Mutating a minibinder against an Acetobacteraceae oxidoreductase

A tryptophan juts from a helix near the N-terminus of our target, an NAD(P)-dependent oxidoreductase from Acetobacteraceae. Our 63-residue minibinder lays its own helix over that ring and pairs its third strand with a neighboring target strand. All structures and binding effects here are computed, not measured, and may be mistaken.

Target sequence: MEALRPWLLRIGRQVFVLGEQPGQAQVMKLVNNLIFAANMVSALEGLSLGAKAGLDADTMLEMLNAGTGRSMVSEHIMPEVLSRRFAFGATIAVVDKDVSLGLAEAAALDVPMWGLEQAARVWRFAASQGAGADDISELARVMERWAGAEIRSGD

Starting binder: GKFDEAEIRLDGDGDFEVESPLVTDEVREILRKIRKRFPKGELNLVLFRTVDGDVNILLSVRE

In silico complex, binder last:
């Protein structure tokens, strides 16, 4: 393992060793993507509530990033939503596919899913409505339509 | 894009013709050298891009 690390570091910046069984690295990536996909839904639902209640979106995001609700979503994706740029760089279809693969793995290992399963239905619905090619930050527009409020920076 | 990833298996005799933006010609050359240096190992790699544009590696290895 030590002899291998210098070669791998020419390919990437960090190496995470996940184990000695085939597929453990792939499972870790599915785990990451499942959590990310759920964080998107939770952040959008929470911020939609705040927007509907009349909270300033920039202030909400600042507080969120200073608190326990912080995630890669609040730090790196929500700015695309608030600015209405919607240009994070990945599609809803990609996330829907990854979530489906992750849930299939959970089922195969008899790991029950509750919150992640519910979040997955939001992604699947967006993809089924023709939004699959849209940037992942555009999931916000689906949620905003349901809430009746936009999560956006003021003028 | 920011969700780019690639799955690569190095098992000694395998061909790693993987099409991905993360698997450049330079990466392929390094993988060939790894395969020659560690011909009996089974390496499974997942390459993925971080938000900063860097590439990270998830590894499972069986000696």
């Amino acid at each position: 393992m030590e002899a291998l690390r210098p070669w791998l570091l020419r390919i990437g910046r960090q190496v995470f060793v996940l184990g000695e069984q085939p597929g453990q690295a792939q499972v870790m990536k599915l785990v990451n993507n499942l959590i990310f996909a759920a964080n998107m839904v939770s952040a959008l639902e929470g911020l939609s509530l705040g927007a509907k209640a009349g909270l300033d979106a920039d202030t909400m995001l600042e507080m969120l990033n200073a608190g326990t609700g912080r995630s890669m979503v609040s730090e790196h994706i929500m700015p695309e939503v608030l600015s209405r740029r919607f240009a994070f760089g990945a599609t809803i279809a990609v996330v829907d596919k990854d979530v489906s693969l992750g849930l299939a793995e959970a089922a195969a290992l008899d790991v029950p899913m509750w919150g992640l399963e519910q979040a997955a239905r939001v992604w699947r619905f967006a993809a089924s409505q023709g939004a699959g090619a849209d940037d992942i930050s555009e999931l916000a527009r689906v949620m905003e339509r349901w809430a009746g409020a936009e999560i956006r920076s003021g003028d | 894009g920011k969700f780019d990833e690639a799955e690569i298996r190095l098992d000694g005799d395998g061909d790693f013709e993987v099409e991905s933006p993360l698997v450049t010609d330079e990466v392929r050359e390094i993988l060939r050298k790894i395969r020659k240096r560690f011909p009996k190992g089974e390496l499974n790699l997942v390459l993925f891009r971080t938000v900063d544009g860097d590439v990270n590696i998830l590894l499972s290895v069986r000696e």

Every mutation is in the binder. Each trial is made on, and compared with, the best design so far, initially the starting binder.

Trial 1. Can you tell me whether the variant with F3G, I34Y, I57L and R62S loses or gains affinity?

Prediction: It loses affinity. Glycine at loop position 3 gives up the ring that lay against target F36, F88 and A90. In the helix, tyrosine 34 keeps target L4 but loses W7, while serine 62 only grazes target P22. Leucine 57 preserves the third strand's contacts, so lost packing elsewhere is the likelier cause.

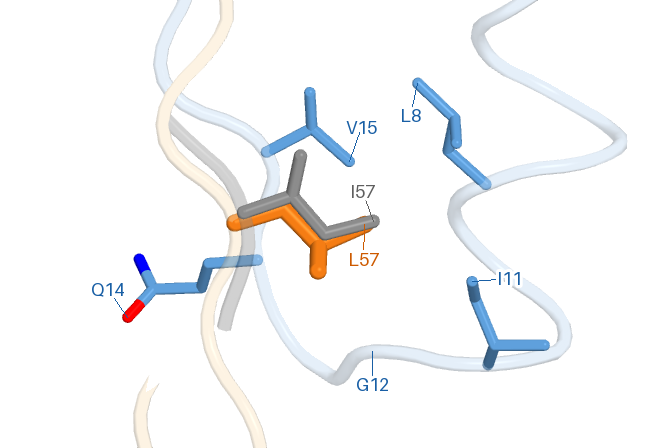
I57L with target L8, I11, G12, Q14 and V15, showing the old side chain in gray, the new in orange and target residues in blue. Each close-up shows one of several predicted models, with close polar atoms joined by dashes; the discussion ignores those that don't recur across predictions.

Trial 2. Which direction does affinity move with L47V, L58N and L59I?

Prediction: It stays about where it is. In the third strand, asparagine 58 gives up packing against target F16, M28 and K29 but hydrogen-bonds to the A25 backbone, perhaps in compensation. Isoleucine 59 trades target V15 for L8 and preserves the strand pairing. Valine 47 retreats from target I11. We keep the starting binder.

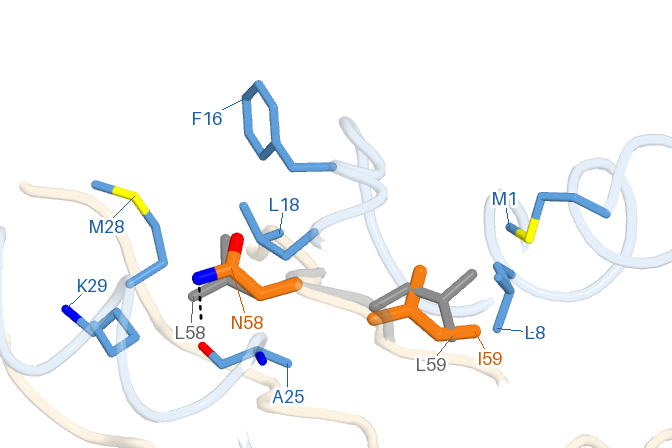
L59I and L58N with target M1, L8, F16, L18, A25, M28 and K29.

Trial 3. Do F38Y and L58V disrupt association with the target?

Prediction: Yes, severely. Binder F38, in a loop, rested on target A3 and L4, and binder L58 sat among target F16, L18, A25, M28 and K29. An added hydroxyl or a shorter, β-branched side chain may fit poorly, but the variant has no reliable modelled arrangement to inspect.

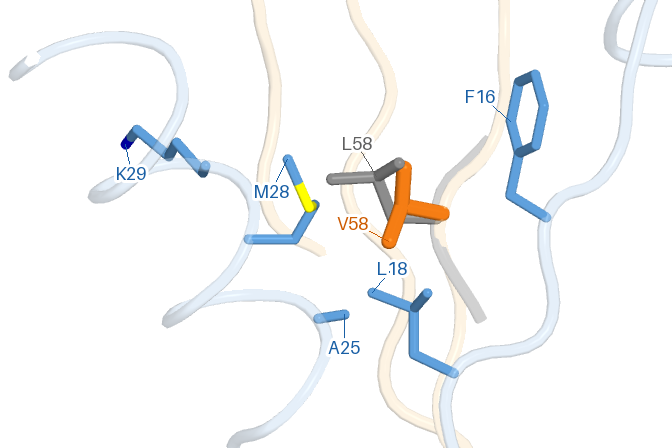
L58V with target F16, L18, A25, M28 and K29.

Trial 4. Do F3M, L45K, L59V and V61I improve or worsen binding?

Prediction: They worsen it greatly. The complex is too uncertain to read. Lysine 45 could bring a charge near hydrophobic target L8, and valine has less reach than binder L59, which touched target M1, V15 and V17. The changes at loop position 3 and strand position 61 cannot be judged separately.

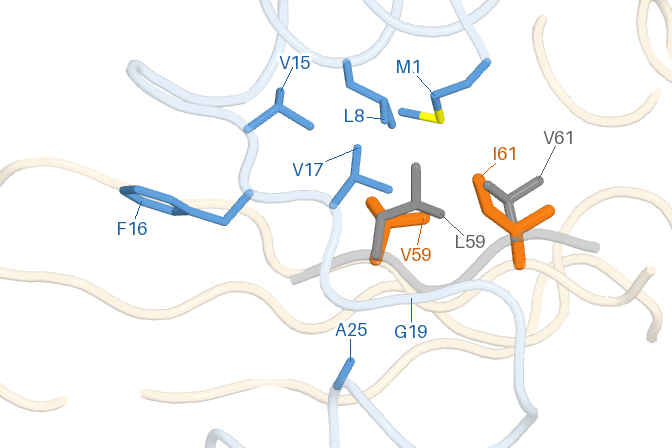
L59V and V61I with target M1, L8, V15, F16, V17, G19 and A25.

Trial 5. Does the variant with N44G, S60M, R62W and E63Y represent an improvement in binding?

Prediction: No, a large regression. Methionine 60 lies against target P22, G23 and A25, losing serine's hydrogen bond to the A25 backbone. Its bulk may crowd this end of the paired strands. Tryptophan 62 loses target P22, glycine 44 makes no lasting contact, and tyrosine 63 finds target E20.

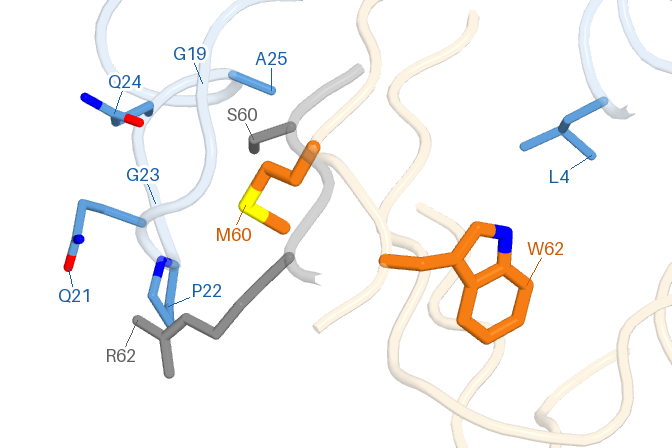
S60M and R62W with target G19, Q21, P22, G23, Q24 and A25.

Trial 6. Does the variant with I34Y, R37E and I57N lose or gain affinity?

Prediction: It loses a great deal. Asparagine 57 hydrogen-bonds to the target backbone at L8 and Q14 but no longer packs against I11 and G12. An amide probably suits this greasy hollow poorly. Tyrosine 34 again loses target W7, which glutamate 37 only brushes, as arginine did.

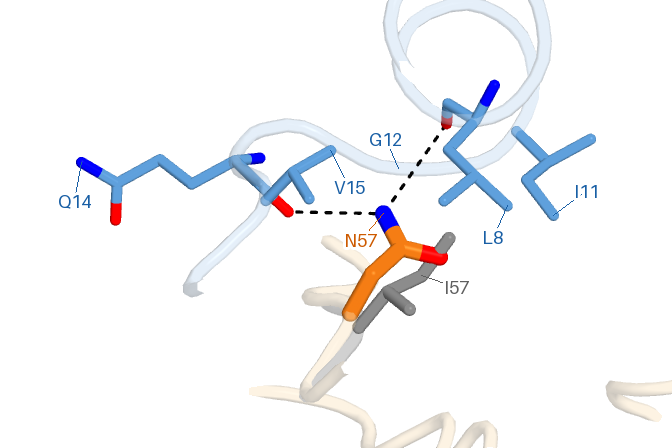
I57N with target L8, I11, G12, Q14 and V15.

Trial 7. Which direction does affinity move with V46I, I57V, L58I and L59E?

Prediction: Sharply downward. No dependable complex emerges. Glutamate 59 is the chemical suspect, since it puts a charge where leucine met nonpolar target M1, V15 and V17. The subtler swaps at 57, 58 and 46, which faced target A25, Q26 and K29, could also contribute.

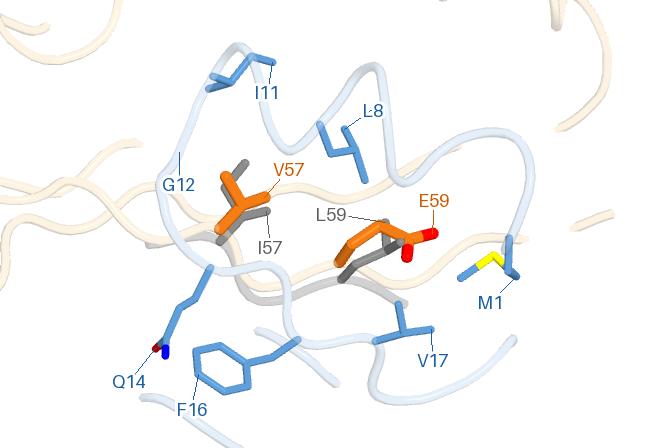
L59E and I57V with target M1, L8, I11, G12, Q14, F16 and V17.

Trial 8. Do E5M, S60H and E63M disrupt association?

Prediction: Yes, badly. The binder's placement is uncertain, so we can only reason from the old contacts. Histidine is much larger than binder S60, which bonded to the target A25 backbone, and crowding is again plausible. Methionines also replace acids beside target K29 (position 5) and M1 (position 63).

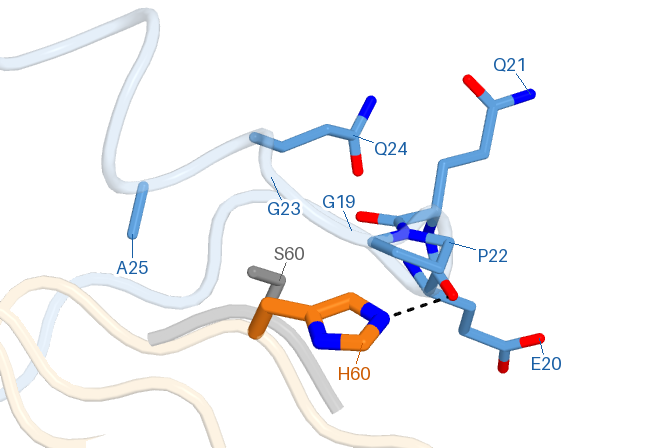
S60H with target G19 through A25.

Trial 9. Do K33Q and L43I improve or worsen binding?

Prediction: They improve it. Glutamine 33, in the helix, lies on target W7 as lysine did, and isoleucine 43, in the second strand, keeps target L4. These unchanged partners do not explain the gain. Removing a positive charge near target R10 may help, as may binder L59 now reaching target L4 and L8. Both mutations are carried forward.

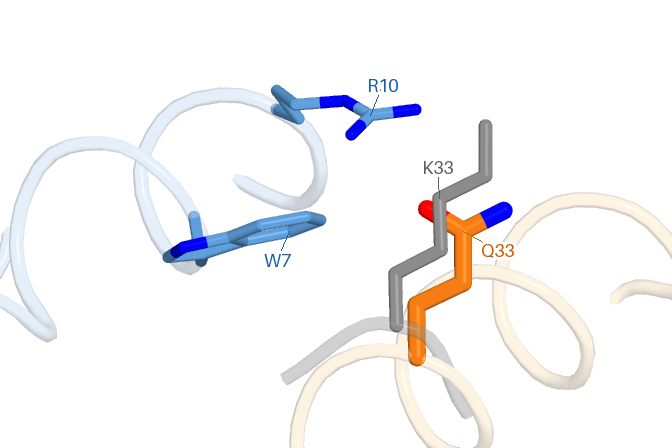
K33Q with target W7 and R10.

Trial 10. Does the variant with K2P, F48M and S60A represent an improvement in binding?

Prediction: Yes, an improvement. Proline 2 settles against target F88, which lysine only skimmed. Flexible methionine 48 reaches target K29, where phenylalanine had ceased to make steady contact, and binder E7 gains a salt bridge to that lysine. Alanine 60 gives up a hydrogen bond to the target Q21 backbone, suggesting that smallness matters more here than a hydroxyl. All three join the best design so far, sharing the credit.

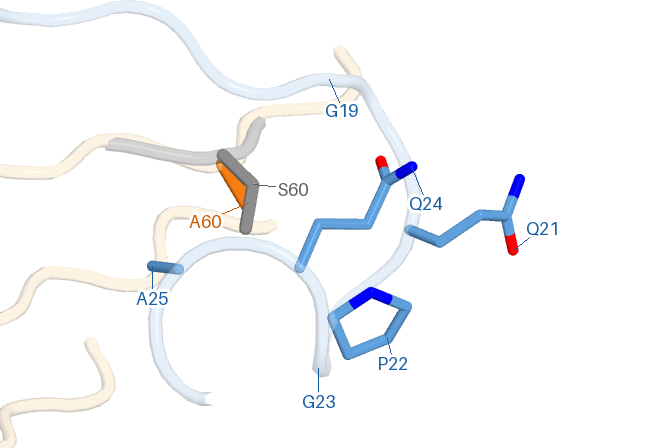
S60A with target G19, Q21, P22, G23, Q24 and A25.

Trial 11. Does the variant with N44D and I57V lose or gain affinity?

Prediction: Neither gain nor loss. In the second strand, aspartate 44 exchanges packing on target P22 for a hydrogen bond to the G23 backbone. Valine 57 loses target G12 but keeps L8, I11, V15 and the strand pairing, so a smaller hydrophobic residue seems tolerable. The pair is not kept.

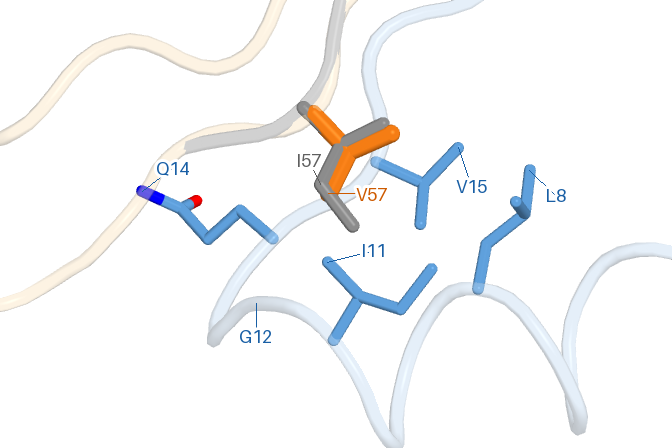
I57V with target L8, I11, G12, Q14 and V15.

Trial 12. Which direction does affinity move with F3M, G41A, N44D and I57V?

Prediction: Upward. Positions 44 and 57 behave as in trial 11, so the difference points to F3M, G41A or both. Methionine 3 keeps target F88 but loses F36, A90 and I136, while alanine 41 has no steady target contact. The contacts offer no clear reason for the gain, though alanine might stiffen its loop. All four are carried forward.

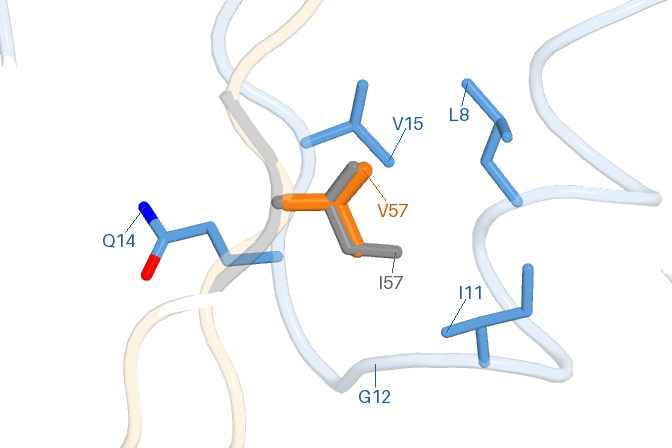
I57V with target L8, I11, G12, Q14 and V15.

Trial 13. Do P2L, E5Y, D44E and L47V disrupt association?

Prediction: Yes, association is disrupted. In the first strand, binder E5 had formed a salt bridge with target K29 and a hydrogen bond to N33. Tyrosine loses both, perhaps outweighing its new hydrogen bond to K29 and the relief of repulsion from target D98. Leucine 2 trades target F36 for F88, glutamate 44 retains the bond to target G23, and valine 47 keeps target I11.

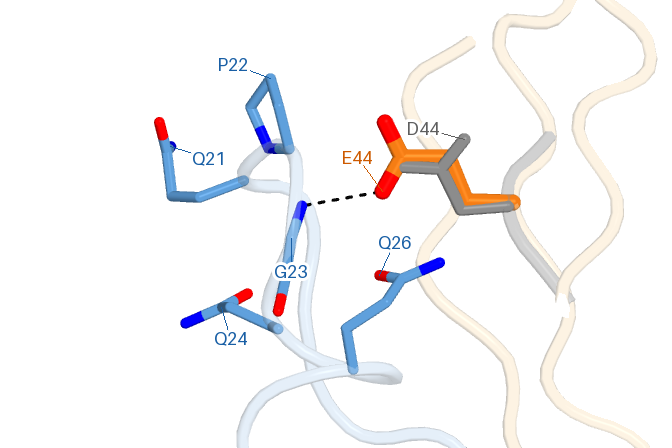
D44E with target Q21, P22, G23, Q24 and Q26.

Trial 14. Do E5K, L31Y, V55N and V57I improve or worsen binding?

Prediction: They worsen it considerably. Lysine 5 puts a positive charge against target K29, ending the salt bridge. Tyrosine 31 loses the helix leucine's contact with target I11, and asparagine 55 swaps packing on target G12 for a bond to the I11 backbone. Isoleucine 57 served in earlier designs, making it the least likely cause.

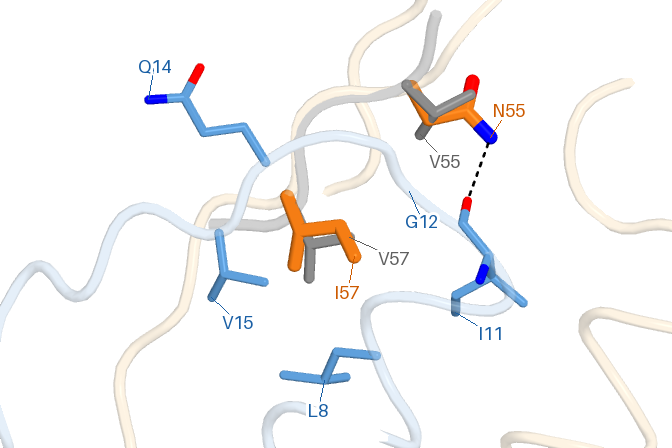
V57I and V55N with target L8, I11, G12, Q14 and V15.

Trial 15. Does the variant with I30R, F38H, N56H and L58F represent an improvement in binding?

Prediction: No, a major regression. Arginine 30 sits beside target R10, where like charges probably repel. Histidine 38 keeps target L4 but loses A3 and W7. On the third strand, histidine 56 adds contact with target Q14 and phenylalanine 58 with target F16, yet extra contact need not mean a better fit.

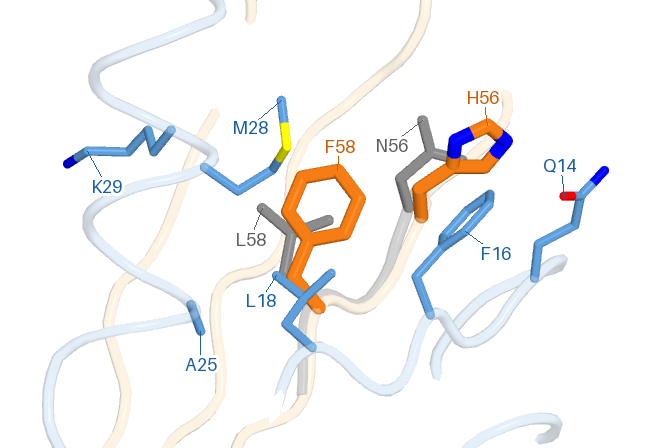
L58F and N56H with target Q14, F16, L18, A25, M28 and K29.

Trial 16. Does the variant with E7L, R37Y and L59F lose or gain affinity?

Prediction: It loses affinity. Leucine 7 touches target Q26 and K29 but cannot make glutamate's salt bridge, a plausible cost. Tyrosine 37 lies on target W7 as arginine did. Phenylalanine 59 trades target L4 for M1 and V15, with the strand pairing intact.

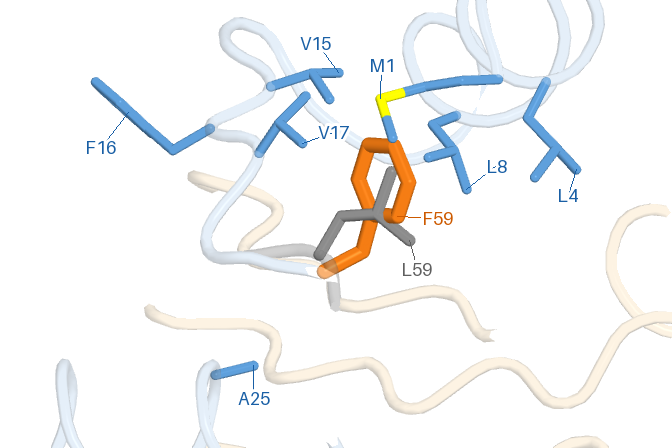
L59F with target M1, L4, L8, V15, F16, V17 and A25.

Trial 17. Which direction does affinity move with F38L, L45N, M48Y and L58Y?

Prediction: Steeply downward. No trustworthy complex is available to explain it. Leucine 38 removes the ring that met target W7, and asparagine 45 replaces a hydrophobic partner of target L8. Tyrosines may be too bulky at 48, beside target K29 and N32, and at 58, beside target L18, A25 and M28.

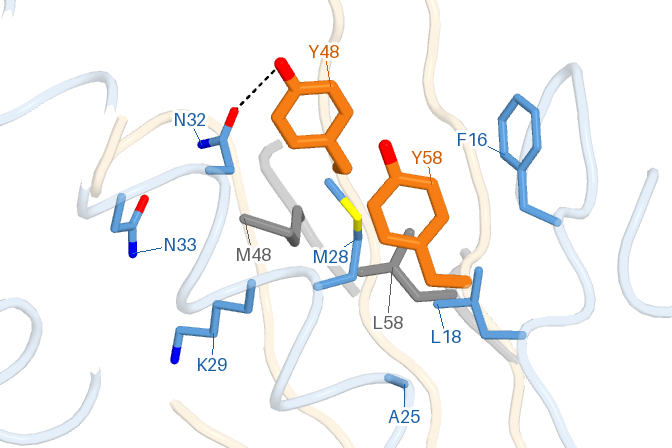
L58Y and M48Y with target F16, L18, A25, M28, K29, N32 and N33.

Trial 18. Do G1Q, E7P and L58K disrupt association?

Prediction: Yes, severely. The binder again has no reliable placement. Proline 7 removes an acid paired with target K29 and may distort the first strand. Lysine 58 would bring a charge among target L18, A25 and M28. Glutamine replaces binder G1, whose backbone bonded to target D98, with unknown effect.

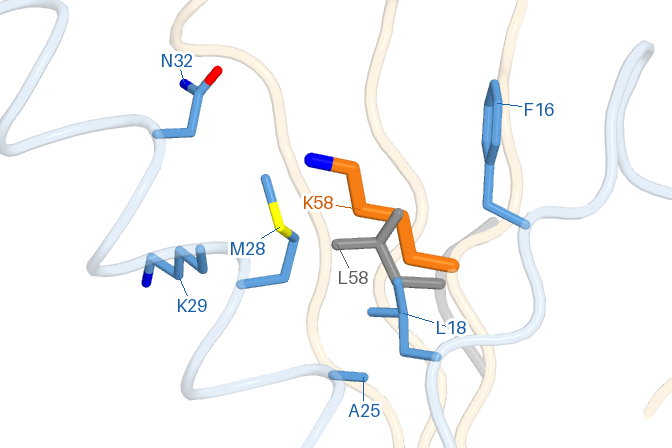
L58K with target F16, L18, A25, M28, K29 and N32.

The best design overall comes from trial 12 and carries K2P, F3M, K33Q, G41A, L43I, N44D, F48M, I57V and S60A. It is predicted to bind far better than the starting binder, with a confidently modelled interface.

Final binder: GPMDEAEIRLDGDGDFEVESPLVTDEVREILRQIRKRFPKAEIDLVLMRTVDGDVNVLLAVRE

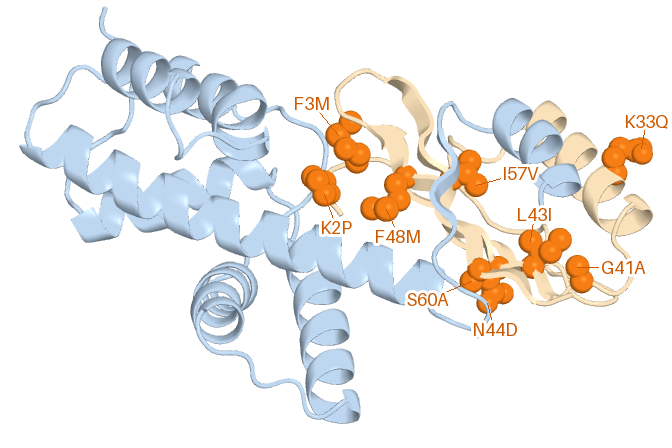
The final complex, with the target pale blue, the binder pale orange and side chains that differ from the start as orange spheres.

What does this target want? Because mutations came in groups, the preferences are inferences. The predictions favor a strand, binder positions 55 to 61, paired with the target backbone from R13 to G19. It does best with valine or isoleucine at 57, leucine at 58, leucine or isoleucine at 59, and a small residue at 60. Asparagine appears tolerable at 58, whereas aromatic, β-branched and charged replacements there occur only in much poorer designs.

They also favor covering target L4, W7, L8 and I11 with hydrophobic binder residues, notably I30, L31, I34, F38, I43 and L45, with neutral Q33 beside the tryptophan. Glutamates at 5 and 7 and methionine at 48 suit target K29, while binder P2 and M3 cover target F36 and F88. The predictions argue against positive charges facing target R10 or K29, bulk at 60, and polar or charged side chains at 45, 57 and 59.